The target is an N-acetyltransferase domain-containing protein, possibly shown here as one domain of a longer chain. Enzymes of this family typically move an acetyl group from acetyl-coenzyme A onto an amine.

Target sequence: MVHLFEGDNMNIEYKETHDFTREQLEELFLSVEWSSGHYPDKLVIAMKNFKTVISAWDGDKLIGMICAMDDGIMNAYVHYLLVNPKYHGLKIGRTLVSMIKEHYKDYLRIAVIAYDKELHFYENCGFEKSKDASPMFITSLWT

The binder is an antibody Fv, a heavy-chain and a light-chain variable domain, with each chain numbered sequentially from its first residue.

Starting design: VH: EVQLVQSGAEVKKPGSSVKVSCKASGYTFTSYDMHWVRQAPGQGLEWIGYIAASGSYTKYAQKFQGRVTLTSDKSTSTAYMELSSLRSEDTAVYYCARDDIDYSFMDVWGQGTTVTVSS VL: DIQMTQSPSSLSASVGDRVTITCRASEHIFDILSWYQQKPGKVPKLLIYNANSLEEGVPSRFSGSGSGTDFTLTISSLQPEDVATYYCQHYFRATLTFGQGTRLEIK

Modelled complex:
């Protein structure tokens, strides 16, 4: 069974916590080659300030997360959704979206800004692409 | 057109093995996990397991652990299910069904392969 | 393992009736639930995903509701072509289980 995962060999645990080490965040963000991974000390602070952070774990290893900001009643914005590529195919991303959707079930809007290659994923999670609105940025971090 | 075309009906004796193929066409094979589901005569749907789109891992229902092996061949866009130590209770129609990577539902199903296990 | 229990196991209804089929999960599965239709002699067909999202090409008389452990498939006005067995299915924690099925017949 070289190069194959065993069925039932991997148990993914999900947590709602704001507490992460810089090393955990750095490893996860750089695993998907996101530029925010070069700022792990800022990420530690950012995670404490996101209103909702749901994370996926393989033992003590942080392997995925979804982060959202909100106004407490009407609008939620999902900013980070990432899964370590070594763990693709375990439905972690889909599960994290389901958890955030349940968390915000009574809100009027859950928004995400998706890369074009992710549109199909988010549409299948129940999001609808905007017809005539575009995201606008002032940024040096395009990833 | 997206299609999953399965191999033909099989008649097997108890104790033997069967290998069913599922040839995919009309889509990017490596973008979808492949599930296997069976249905005994007059019974409901029973999930067997899946093989990841990458081919690098499998997950099996507990009932089938140790008797089933799922494999795939990216070069031919074909998935395979092998079930060993066959019993009469394994008589069923066996389906393959695709599931987009990171989805949680099966949108396209194969036509089914009837496997009959009898003395 | 997460068990999926459907109710009723079978029912008969008249054309035009509102039909309700329920599915209960033994654990909280969020909205990670799908509904399938299997007409006699045919392969299963996806109807509903994410508990309440209608698959493309499925008639609008079909709808899904619920989250957590209790889910419902509704046919607002039963048609003759809706004779089938209906299955719920979860896919939580990379494991998948079908309900036992609900056979729907026309009176």
């Amino acid at each position: 069974m070289v190069h194959l995962f065993e069925g039932d060999n991997m148990n993914i645990e999900y947590k709602e916590t704001h507490d992460f080490t810089r090393e955990q965040l750095e490893e996860l963000f750089l695993s998907v080659e996101w530029s925010s991974g070069h700022y792990p000390d800022k990420l530690v602070i950012a995670m404490k300030n996101f209103k909702t952070v749901i994370s996926a774990w393989d033992g003590d290893k942080l392997i995925g997360m979804i982060c959202a900001m909100d106004d407490g009643i009407m609008n939620a914005y999902v900013h980070y959704l990432l899964v370590n590529p070594k763990y693709h195919g375990l439905k972690i991303g889909r599960t994290l979206v389901s958890m955030i959707k349940e968390h915000y079930k009574d809100y009027l809007r859950i928004a995400v800004i998706a890369y074009d290659k992710e549109l199909h994923f988010y549409e299948n999670c129940g999001f609808e692409k905007s017809k005539d609105a575009s995201p606008m940025f002032i940024t040096s971090l395009w990833t | 057109e997206v299609q999953l075309v399965q191999s033909g009906a099989e008649v097997k004796k108890p104790g033997s093995s069967v290998k069913v193929s599922c040839k995919a066409s009309g889509y990017t094979f490596t973008s979808y996990d492949m599930h296997w589901v069976r249905q005994a005569p007059g019974q409901g749907l029973e999930w067997i397991g899946y093989i990841a789109a990458s081919g690098s891992y499998t997950k099996y229902a507990q009932k089938f652990q140790g008797r089933v092996t799922l494999t795939s061949d990216k070069s031919t866009s074909t998935a395979y299910m092998e079930l060993s130590s066959l019993r009469s209770e394994d008589t069923a129609v066996y389906y393959c069904a695709r599931d987009d990577i990171d989805y949680s539902f099966m949108d396209v199903w194969g036509q089914g392969t009837t496997v009959t296990v009898s003395s | 393992d997460i068990q999926m229990t459907q109710s009723p196991s079978s029912l008969s209804a008249s054309v035009g009736d509102r039909v309700t089929i329920t599915c209960r999960a033994s654990e909280h599965i969020f909205d990670i639930l799908s509904w399938y239709q299997q007409k006699p002699g045919k392969v299963p067909k996806l109807l509903i995903y994410n508990a309440n999202s209608l698959e493309e090409g499925v008639p609008s008389r079909f709808s899904g509701s619920g989250s957590g452990t209790d889910f419902t498939l509704t046919i607002s006005s039963l048609q003759p072509e809706d004779v089938a067995t209906y299955y719920c299915q979860h896919y939580f924690r990379a494991t998948l289980t079908f309900g036992q099925g609900t056979r729907l017949e026309i009176k």

The site combines loops, including the stretch from Lys86 to Lys91 and residues near Glu6 to Ile12, with helical residues such as Arg94, Thr95, Ser98, Met99, Lys101 and Glu102. His120, Phe121 and Asn124 line another edge. It is rich in positive charge, with greasy patches at Leu90 and Met99. In the starting model, heavy-chain Asp33 and Asp99 form salt bridges with target Lys91, while light-chain CDR-L1 lies along the helix.

No laboratory measurements stand behind any of this: the structures and the binding outcomes are all computed. Each candidate is compared with the working design, meaning the best one so far.

## Candidate 1: light-chain D31G

Q: Light-chain Asp31 sits in CDR-L1, and this mutation makes it glycine. Real talk, is D31G bad news for binding?

A: Yes, predicted binding suffers badly, and the working design stays as it was. Asp31 forms salt bridges with target Arg94 and Lys101 and a hydrogen bond to Ser98. With Gly31 the model no longer docks the antibody with confidence, so there are no new contacts to read. The likely reason is that glycine has no side chain, and so no charge to offer two basic residues.

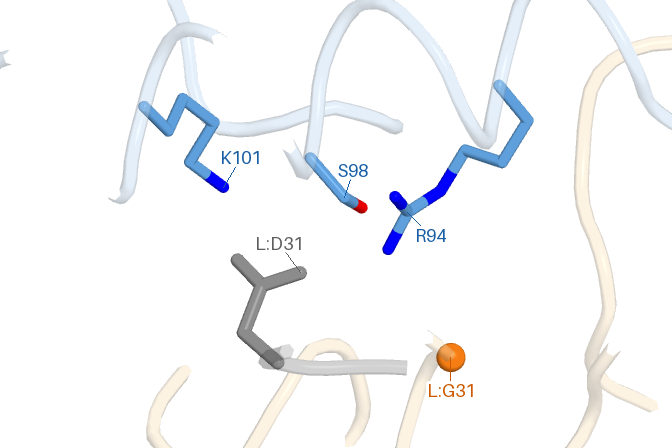
Light-chain D31G laid onto the earlier design's pose, with the old side chain gray, the new residue orange, and target Arg94, Ser98 and Lys101 blue. Here and below, any dashes link polar atoms that lie close in one sampled model; a bond that most other predictions lack is treated as absent in the text.

## Candidate 2: heavy-chain Y57N/light-chain D31N

Q: One mutation changes a CDR-H2 tyrosine to asparagine; the other changes the CDR-L1 aspartate to its uncharged amide. Does Y57N/D31N compromise recognition of the target?

A: Yes, recognition is predicted to be heavily compromised, and neither mutation is kept. Heavy-chain Tyr57 packs against target Phe5 and Leu90, and light-chain Asp31 holds Arg94, Lys101 and Ser98. The model gives no trustworthy placement for the pair. Asparagine is polar where Tyr57 met greasy residues, and it lacks aspartate's charge at position 31, so either change could plausibly hurt. The pair cannot say how the blame divides.

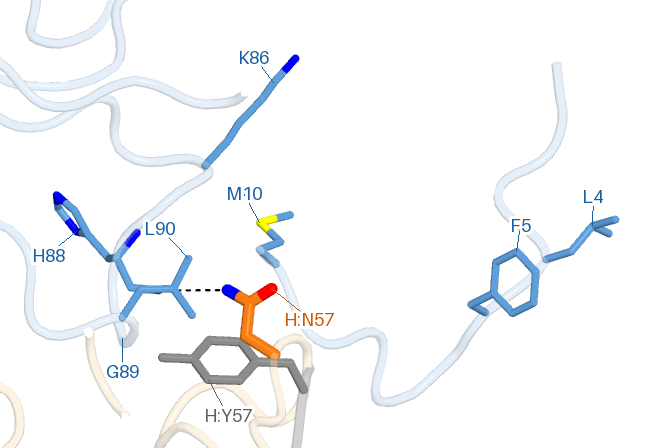
Heavy-chain Y57N, shown with target Leu4, Phe5, Met10, Lys86, His88, Gly89 and Leu90.

## Candidate 3: light-chain F92V/A94I

Q: Both mutations fall in CDR-L3: a phenylalanine shrinks to valine, and an alanine two residues later grows to isoleucine. Does F92V/A94I reduce binding to the target?

A: Yes, it is predicted to reduce it greatly, so the working design is unchanged. Light-chain Phe92 packs on target Thr95 and Met99, and Ala94 packs on Leu90. Once both are altered, the binding pose becomes unreliable. All four side chains are hydrophobic, so size is the likelier issue: one contact loses bulk while the other gains it. Which matters more is not resolved.

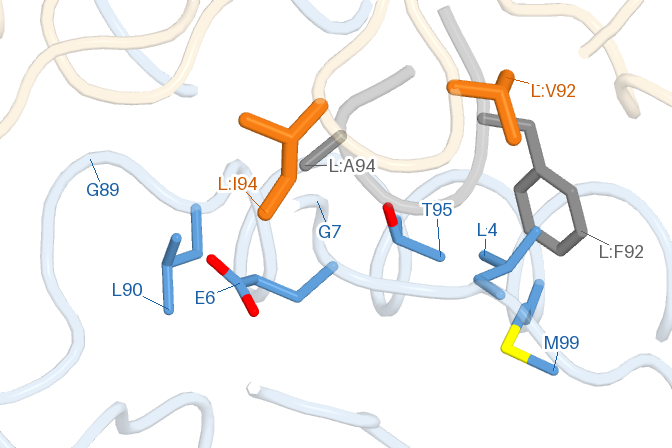
Light-chain F92V and A94I, shown with target Leu4, Glu6, Gly7, Gly89, Leu90, Thr95 and Met99.

## Candidate 4: light-chain D31T

Q: Here CDR-L1 Asp31 becomes threonine, which is polar but uncharged. May I ask whether the D31T variant is expected to bind the target less or more avidly than the working design?

A: Far less avidly, according to the prediction, and Asp31 remains. The aspartate's partners are target Arg94, Lys101 and Ser98; with Thr31 the model cannot settle on a pose. Threonine can still hydrogen-bond, but it cannot form a salt bridge. That suggests negative charge, rather than polarity alone, is what counts here.

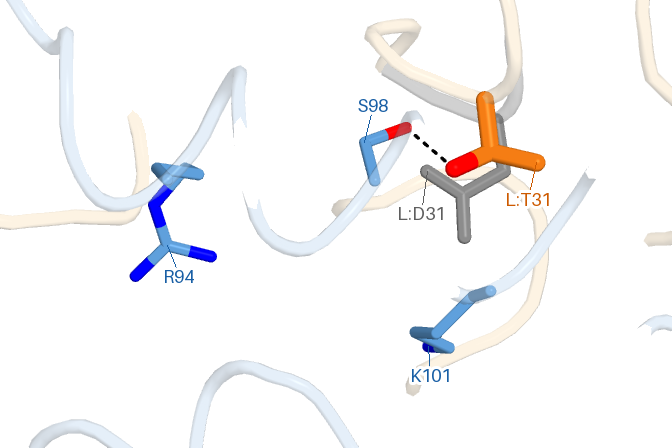
Light-chain D31T, shown with target Arg94, Ser98 and Lys101.

## Candidate 5: heavy-chain D99V

Q: Asp99 is in CDR-H3, and this mutation replaces it with valine. Is D99V something I'd regret ordering, binding-wise?

A: Probably; binding is predicted to get much worse, and the mutation is dropped. Heavy-chain Asp99 forms a salt bridge with target Lys91. With Val99 no dependable complex is modelled. Valine is uncharged and greasy, so it would leave the lysine without this partner. Heavy-chain Asp33 also pairs with Lys91 in the working design, but its presence evidently does not rescue the candidate.

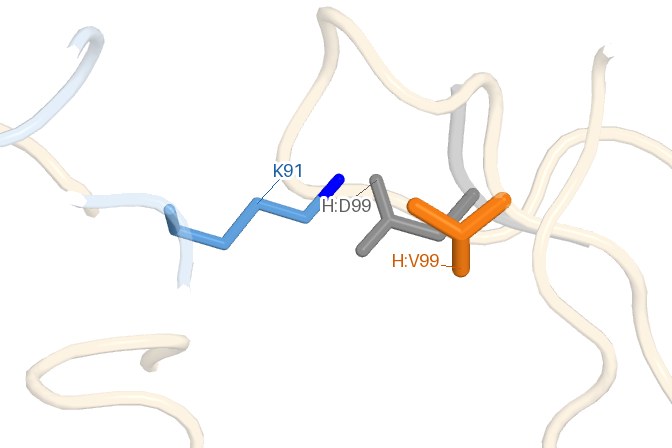
Heavy-chain D99V, shown with target Lys91.

## Candidate 6: heavy-chain D100E/light-chain I32H

Q: One mutation lengthens an acidic residue in CDR-H3; the other turns a CDR-L1 isoleucine into histidine. Real talk, is D100E/I32H bad news for binding?

A: Yes, binding is predicted to suffer severely, and both mutations are set aside. Heavy-chain Asp100 makes a hydrogen bond to target Lys91 through its own backbone and another to His120. Light-chain Ile32 packs on Thr95 and Ser98. The new complex has no pose worth interpreting. Histidine is more polar than isoleucine and may suit that packing less well, but Glu100 could equally be responsible.

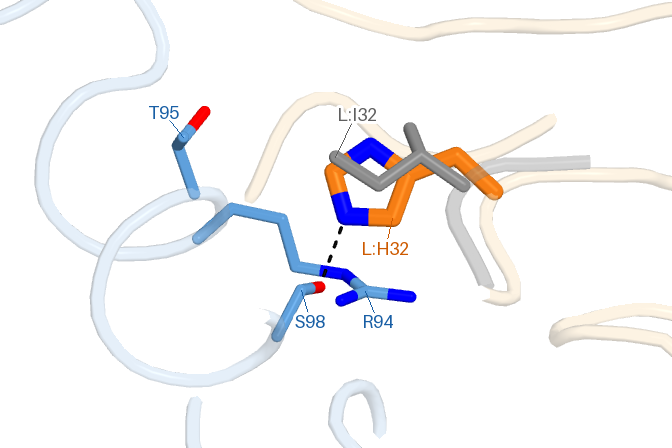
Light-chain I32H, shown with target Arg94, Thr95 and Ser98.

## Candidate 7: heavy-chain Y50L/light-chain R93M

Q: A CDR-H2 tyrosine becomes leucine, and a CDR-L3 arginine becomes methionine. Does Y50L/R93M compromise recognition of the target?

A: Yes, the prediction is of a large loss, and the working design stands. The side chain of heavy-chain Tyr50 hydrogen-bonds to the backbone of target Gly89, whereas light-chain Arg93 only grazes Ile12 and Tyr14. The model loses confidence in the docking when both change. Leucine cannot make Tyr50's hydrogen bond, but whether that explains so large a drop cannot be told from this pair.

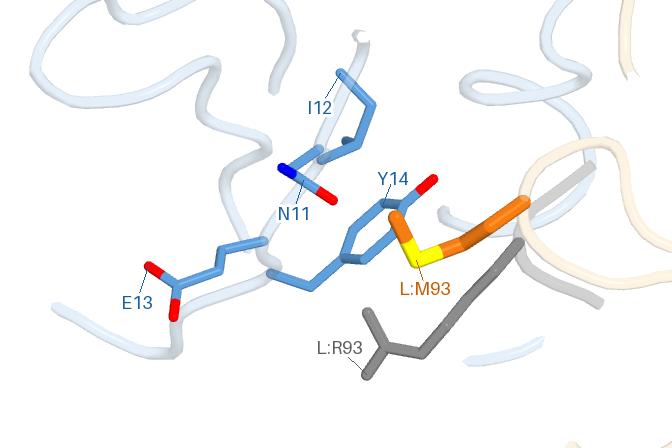
Light-chain R93M, shown with target Asn11, Ile12, Glu13 and Tyr14.

## Candidate 8: heavy-chain M106L/light-chain F30R

Q: The first mutation is a modest swap of one greasy residue for another in CDR-H3; the second puts arginine in place of a CDR-L1 phenylalanine. Does M106L/F30R reduce binding to the target?

A: Yes, a steep reduction is predicted, and neither mutation goes forward. Heavy-chain Met106 has no lasting contact with the target, while light-chain Phe30 packs on Met99 and Glu102. No reliable pose emerges for the double mutant. Trading an aromatic ring for a charged chain beside Met99 is the more obvious suspect, though the two mutations were not separated.

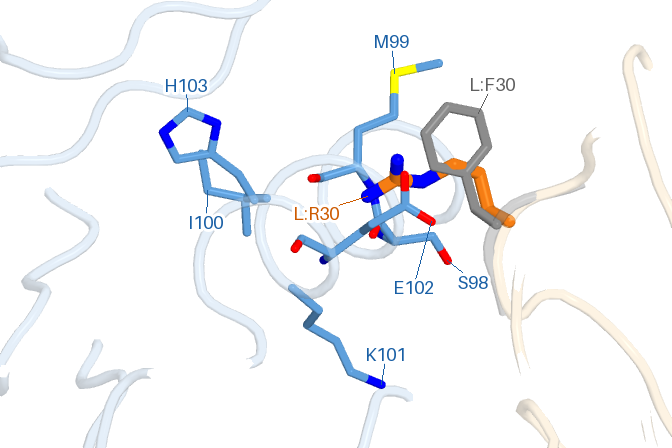
Light-chain F30R laid onto the earlier design's pose, shown with target Ser98, Met99, Ile100, Lys101, Glu102 and His103.

## Candidate 9: heavy-chain Y50L

Q: Now the CDR-H2 tyrosine-to-leucine change is made alone. May I ask whether the Y50L variant is expected to bind the target less or more avidly than the working design?

A: About equally avidly, by prediction; with no gain, Tyr50 is kept. The hydrogen bond from the Tyr50 side chain to the backbone of target Gly89 disappears, and Leu50 makes no steady contact in its place. The bond therefore seems dispensable. This also clarifies candidate 7: Y50L alone does not account for that collapse, so R93M, or the combination, must be involved. Arg93's slight contacts do not explain why.

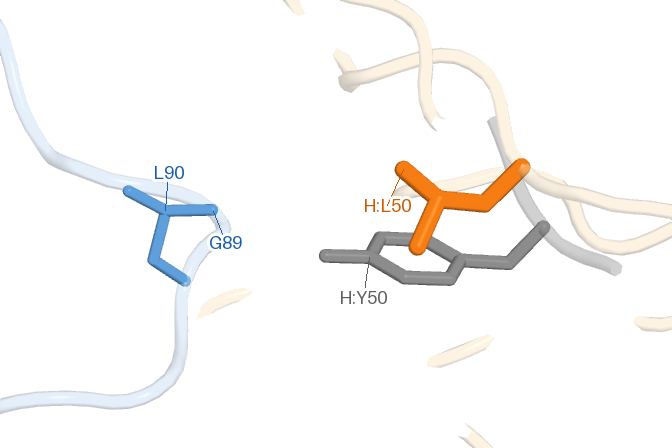
Heavy-chain Y50L, shown with target Gly89 and Leu90.

## Candidate 10: heavy-chain D102R

Q: This mutation reverses the charge of a CDR-H3 residue, from aspartate to arginine. Is D102R something I'd regret ordering, binding-wise?

A: Probably; predicted binding falls sharply, and Asp102 stays. Heavy-chain Asp102 packs on target Phe121, and with Arg102 the model offers no convincing complex. A plausible reason is charge: arginine adds a positive group to a site already rich in lysine and arginine.

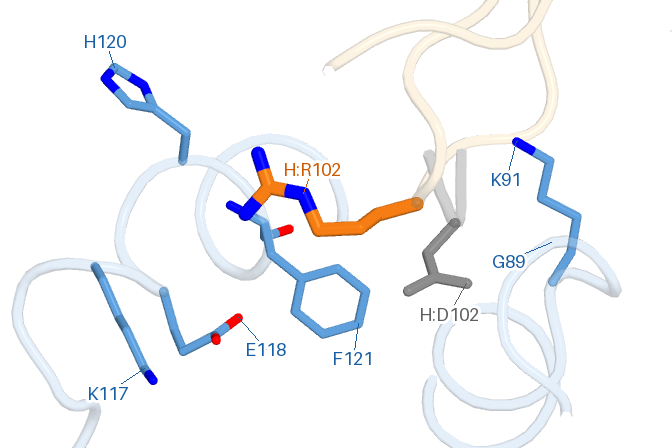
Heavy-chain D102R, shown with target Gly89, Lys91, Lys117, Glu118, His120 and Phe121.

## Candidate 11: light-chain I32M

Q: CDR-L1 Ile32 becomes methionine, another hydrophobic residue but a longer, unbranched one. Real talk, is I32M bad news for binding?

A: No, good news: binding is predicted to rise, and I32M joins the working design. Met32 packs on the same target residues as Ile32 did, Thr95 and Ser98. Elsewhere, heavy-chain Thr58 gains a backbone-to-backbone hydrogen bond with Asp8. Methionine's greasy character probably lets it keep the old packing, but the contacts do not show clearly where the improvement comes from.

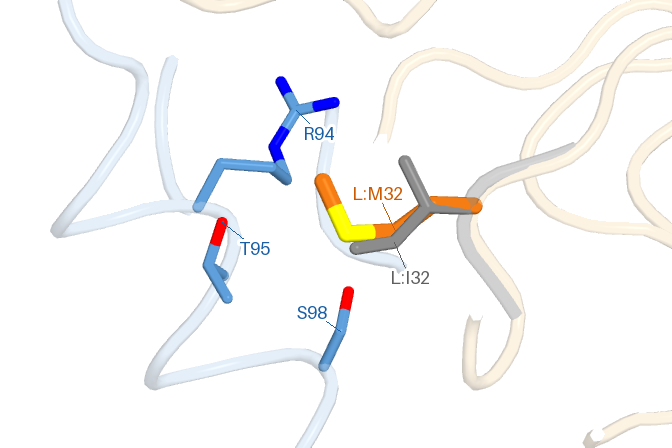
Light-chain I32M, shown with target Arg94, Thr95 and Ser98.

## Candidate 12: heavy-chain Y57I/light-chain R93Q

Q: In CDR-H2 a tyrosine becomes isoleucine, and in CDR-L3 an arginine becomes glutamine. Does Y57I/R93Q compromise recognition of the target?

A: No, recognition is predicted to improve, and both mutations are carried forward. Heavy-chain Ile57 still packs on target Leu90, as Tyr57 did, which fits one greasy residue meeting another. Light-chain position 93 has no steady contact before or after. Heavy-chain Tyr103 now packs on Arg94, while the Thr58 hydrogen bond with Asp8 is lost. The pair earns the gain together; neither mutation can claim it.

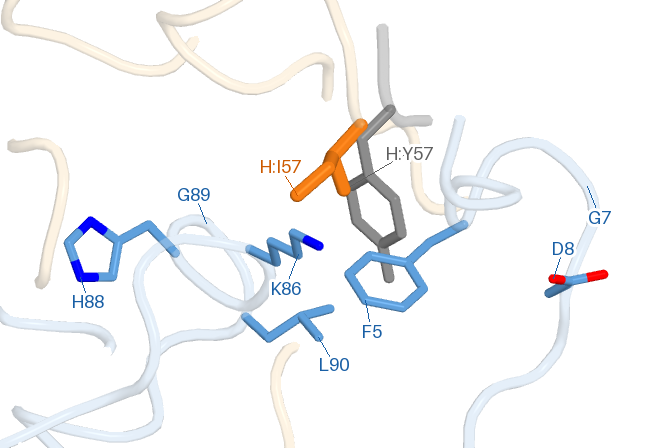
Heavy-chain Y57I, shown with target Phe5, Gly7, Asp8, Lys86, His88, Gly89 and Leu90.

## Candidate 13: heavy-chain D99E/light-chain Y91D

Q: CDR-H3 Asp99 becomes the longer acid glutamate, and a CDR-L3 tyrosine becomes aspartate. Does D99E/Y91D reduce binding to the target?

A: No, it is predicted to increase it, and both mutations enter the working design. Heavy-chain Glu99 keeps the salt bridge with target Lys91. Light-chain Tyr91 scarcely met Arg94, whereas Asp91 forms a salt bridge with it, as opposite charges would allow. Light-chain Asp31 gives up its own bridge to Arg94, and heavy-chain Ser104 replaces Tyr103 in packing there, adding a hydrogen bond. The shares of the two mutations remain unknown.

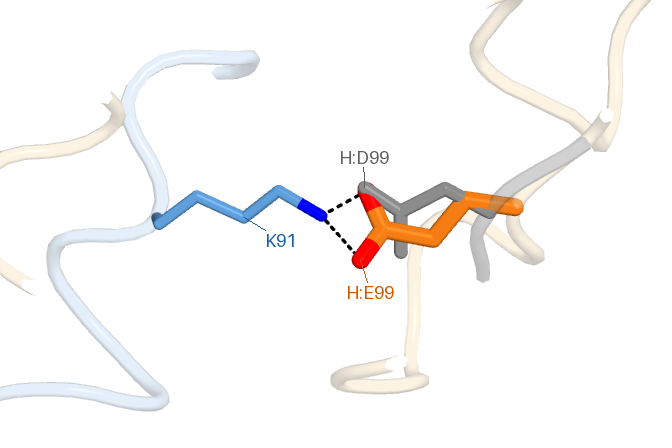
Heavy-chain D99E, shown with target Lys91.

## Candidate 14: heavy-chain Y103P/light-chain F30Y

Q: A CDR-H3 tyrosine becomes proline, and CDR-L1 Phe30 gains a hydroxyl as tyrosine. May I ask whether the Y103P/F30Y variant is expected to bind the target less or more avidly than the working design?

A: Less avidly, the prediction says, so both mutations are left out. Locally little is lost: Pro103 still packs on target Asn124, and light-chain Tyr30 keeps Met99 and Glu102 while adding Ser98. Heavy-chain Asp100 even gains a hydrogen bond to His120. But Ser104 loses both its hydrogen bond to Arg94 and its packing there. That loss may underlie the decline, though the pair does not reveal which mutation causes it.

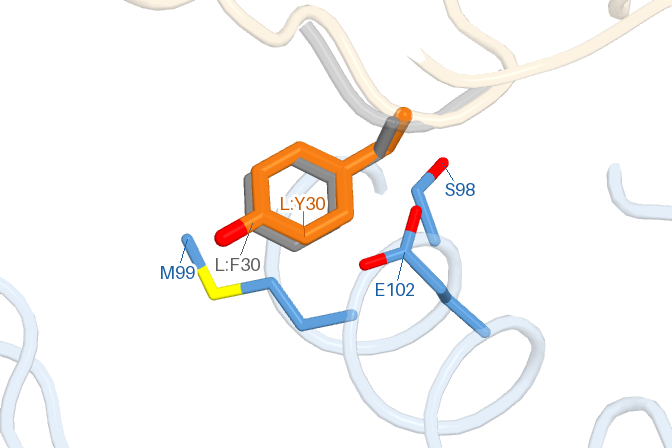
Light-chain F30Y, shown with target Ser98, Met99 and Glu102.

## The final design

The overall best is candidate 13, which carries light-chain I32M, R93Q and Y91D with heavy-chain Y57I and D99E. It is predicted to bind far better than the starting design, in a confidently modelled pose.

Final design: VH: EVQLVQSGAEVKKPGSSVKVSCKASGYTFTSYDMHWVRQAPGQGLEWIGYIAASGSITKYAQKFQGRVTLTSDKSTSTAYMELSSLRSEDTAVYYCAREDIDYSFMDVWGQGTTVTVSS VL: DIQMTQSPSSLSASVGDRVTITCRASEHIFDMLSWYQQKPGKVPKLLIYNANSLEEGVPSRFSGSGSGTDFTLTISSLQPEDVATYYCQHDFQATLTFGQGTRLEIK

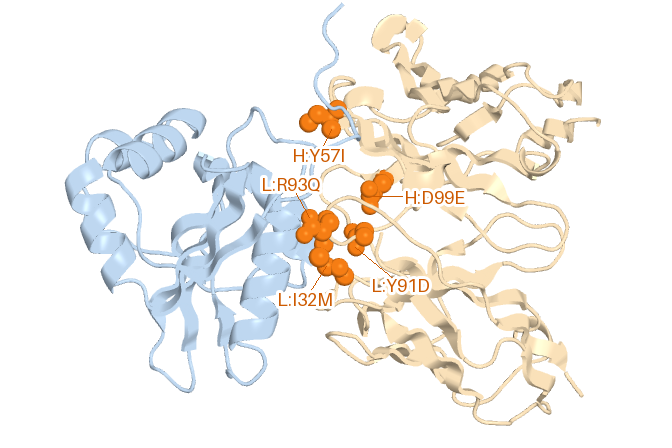
The whole final complex, with the target pale blue, the binder pale orange, and the side chains that differ from the start as orange spheres.

## What this target wants from a binder

Q: Which positions carry the interface, what should sit there, and what is best avoided?

A: The predictions favor acids facing the target's basic residues. Light-chain position 31 is the clearest case: glycine and threonine each fail alone, and asparagine fails in a pair, so aspartate should stay near Lys101 and Ser98. Heavy-chain position 99 wants an acid for Lys91; valine fails, while glutamate works within an improved pair. Aspartate at light-chain 91 looks useful against Arg94, though it arrived with that same glutamate. Arginine at heavy-chain 102 is best avoided.

Greasy side chains suit the spots between these charges. Methionine at light-chain 32 is favored on its own evidence. Isoleucine at heavy-chain 57, against Leu90, is supported only as part of a pair. Keeping Phe30 and Phe92 on the light chain, near Met99, is the cautious choice, since every change there came in a pair that lost ground.

Heavy-chain Tyr50 appears replaceable by leucine, at no predicted cost or benefit. Light-chain position 93 deserves care despite its weak contacts: glutamine sits in an improved pair, methionine in a failed one. Proline at heavy-chain 103 is also doubtful, again from a pair.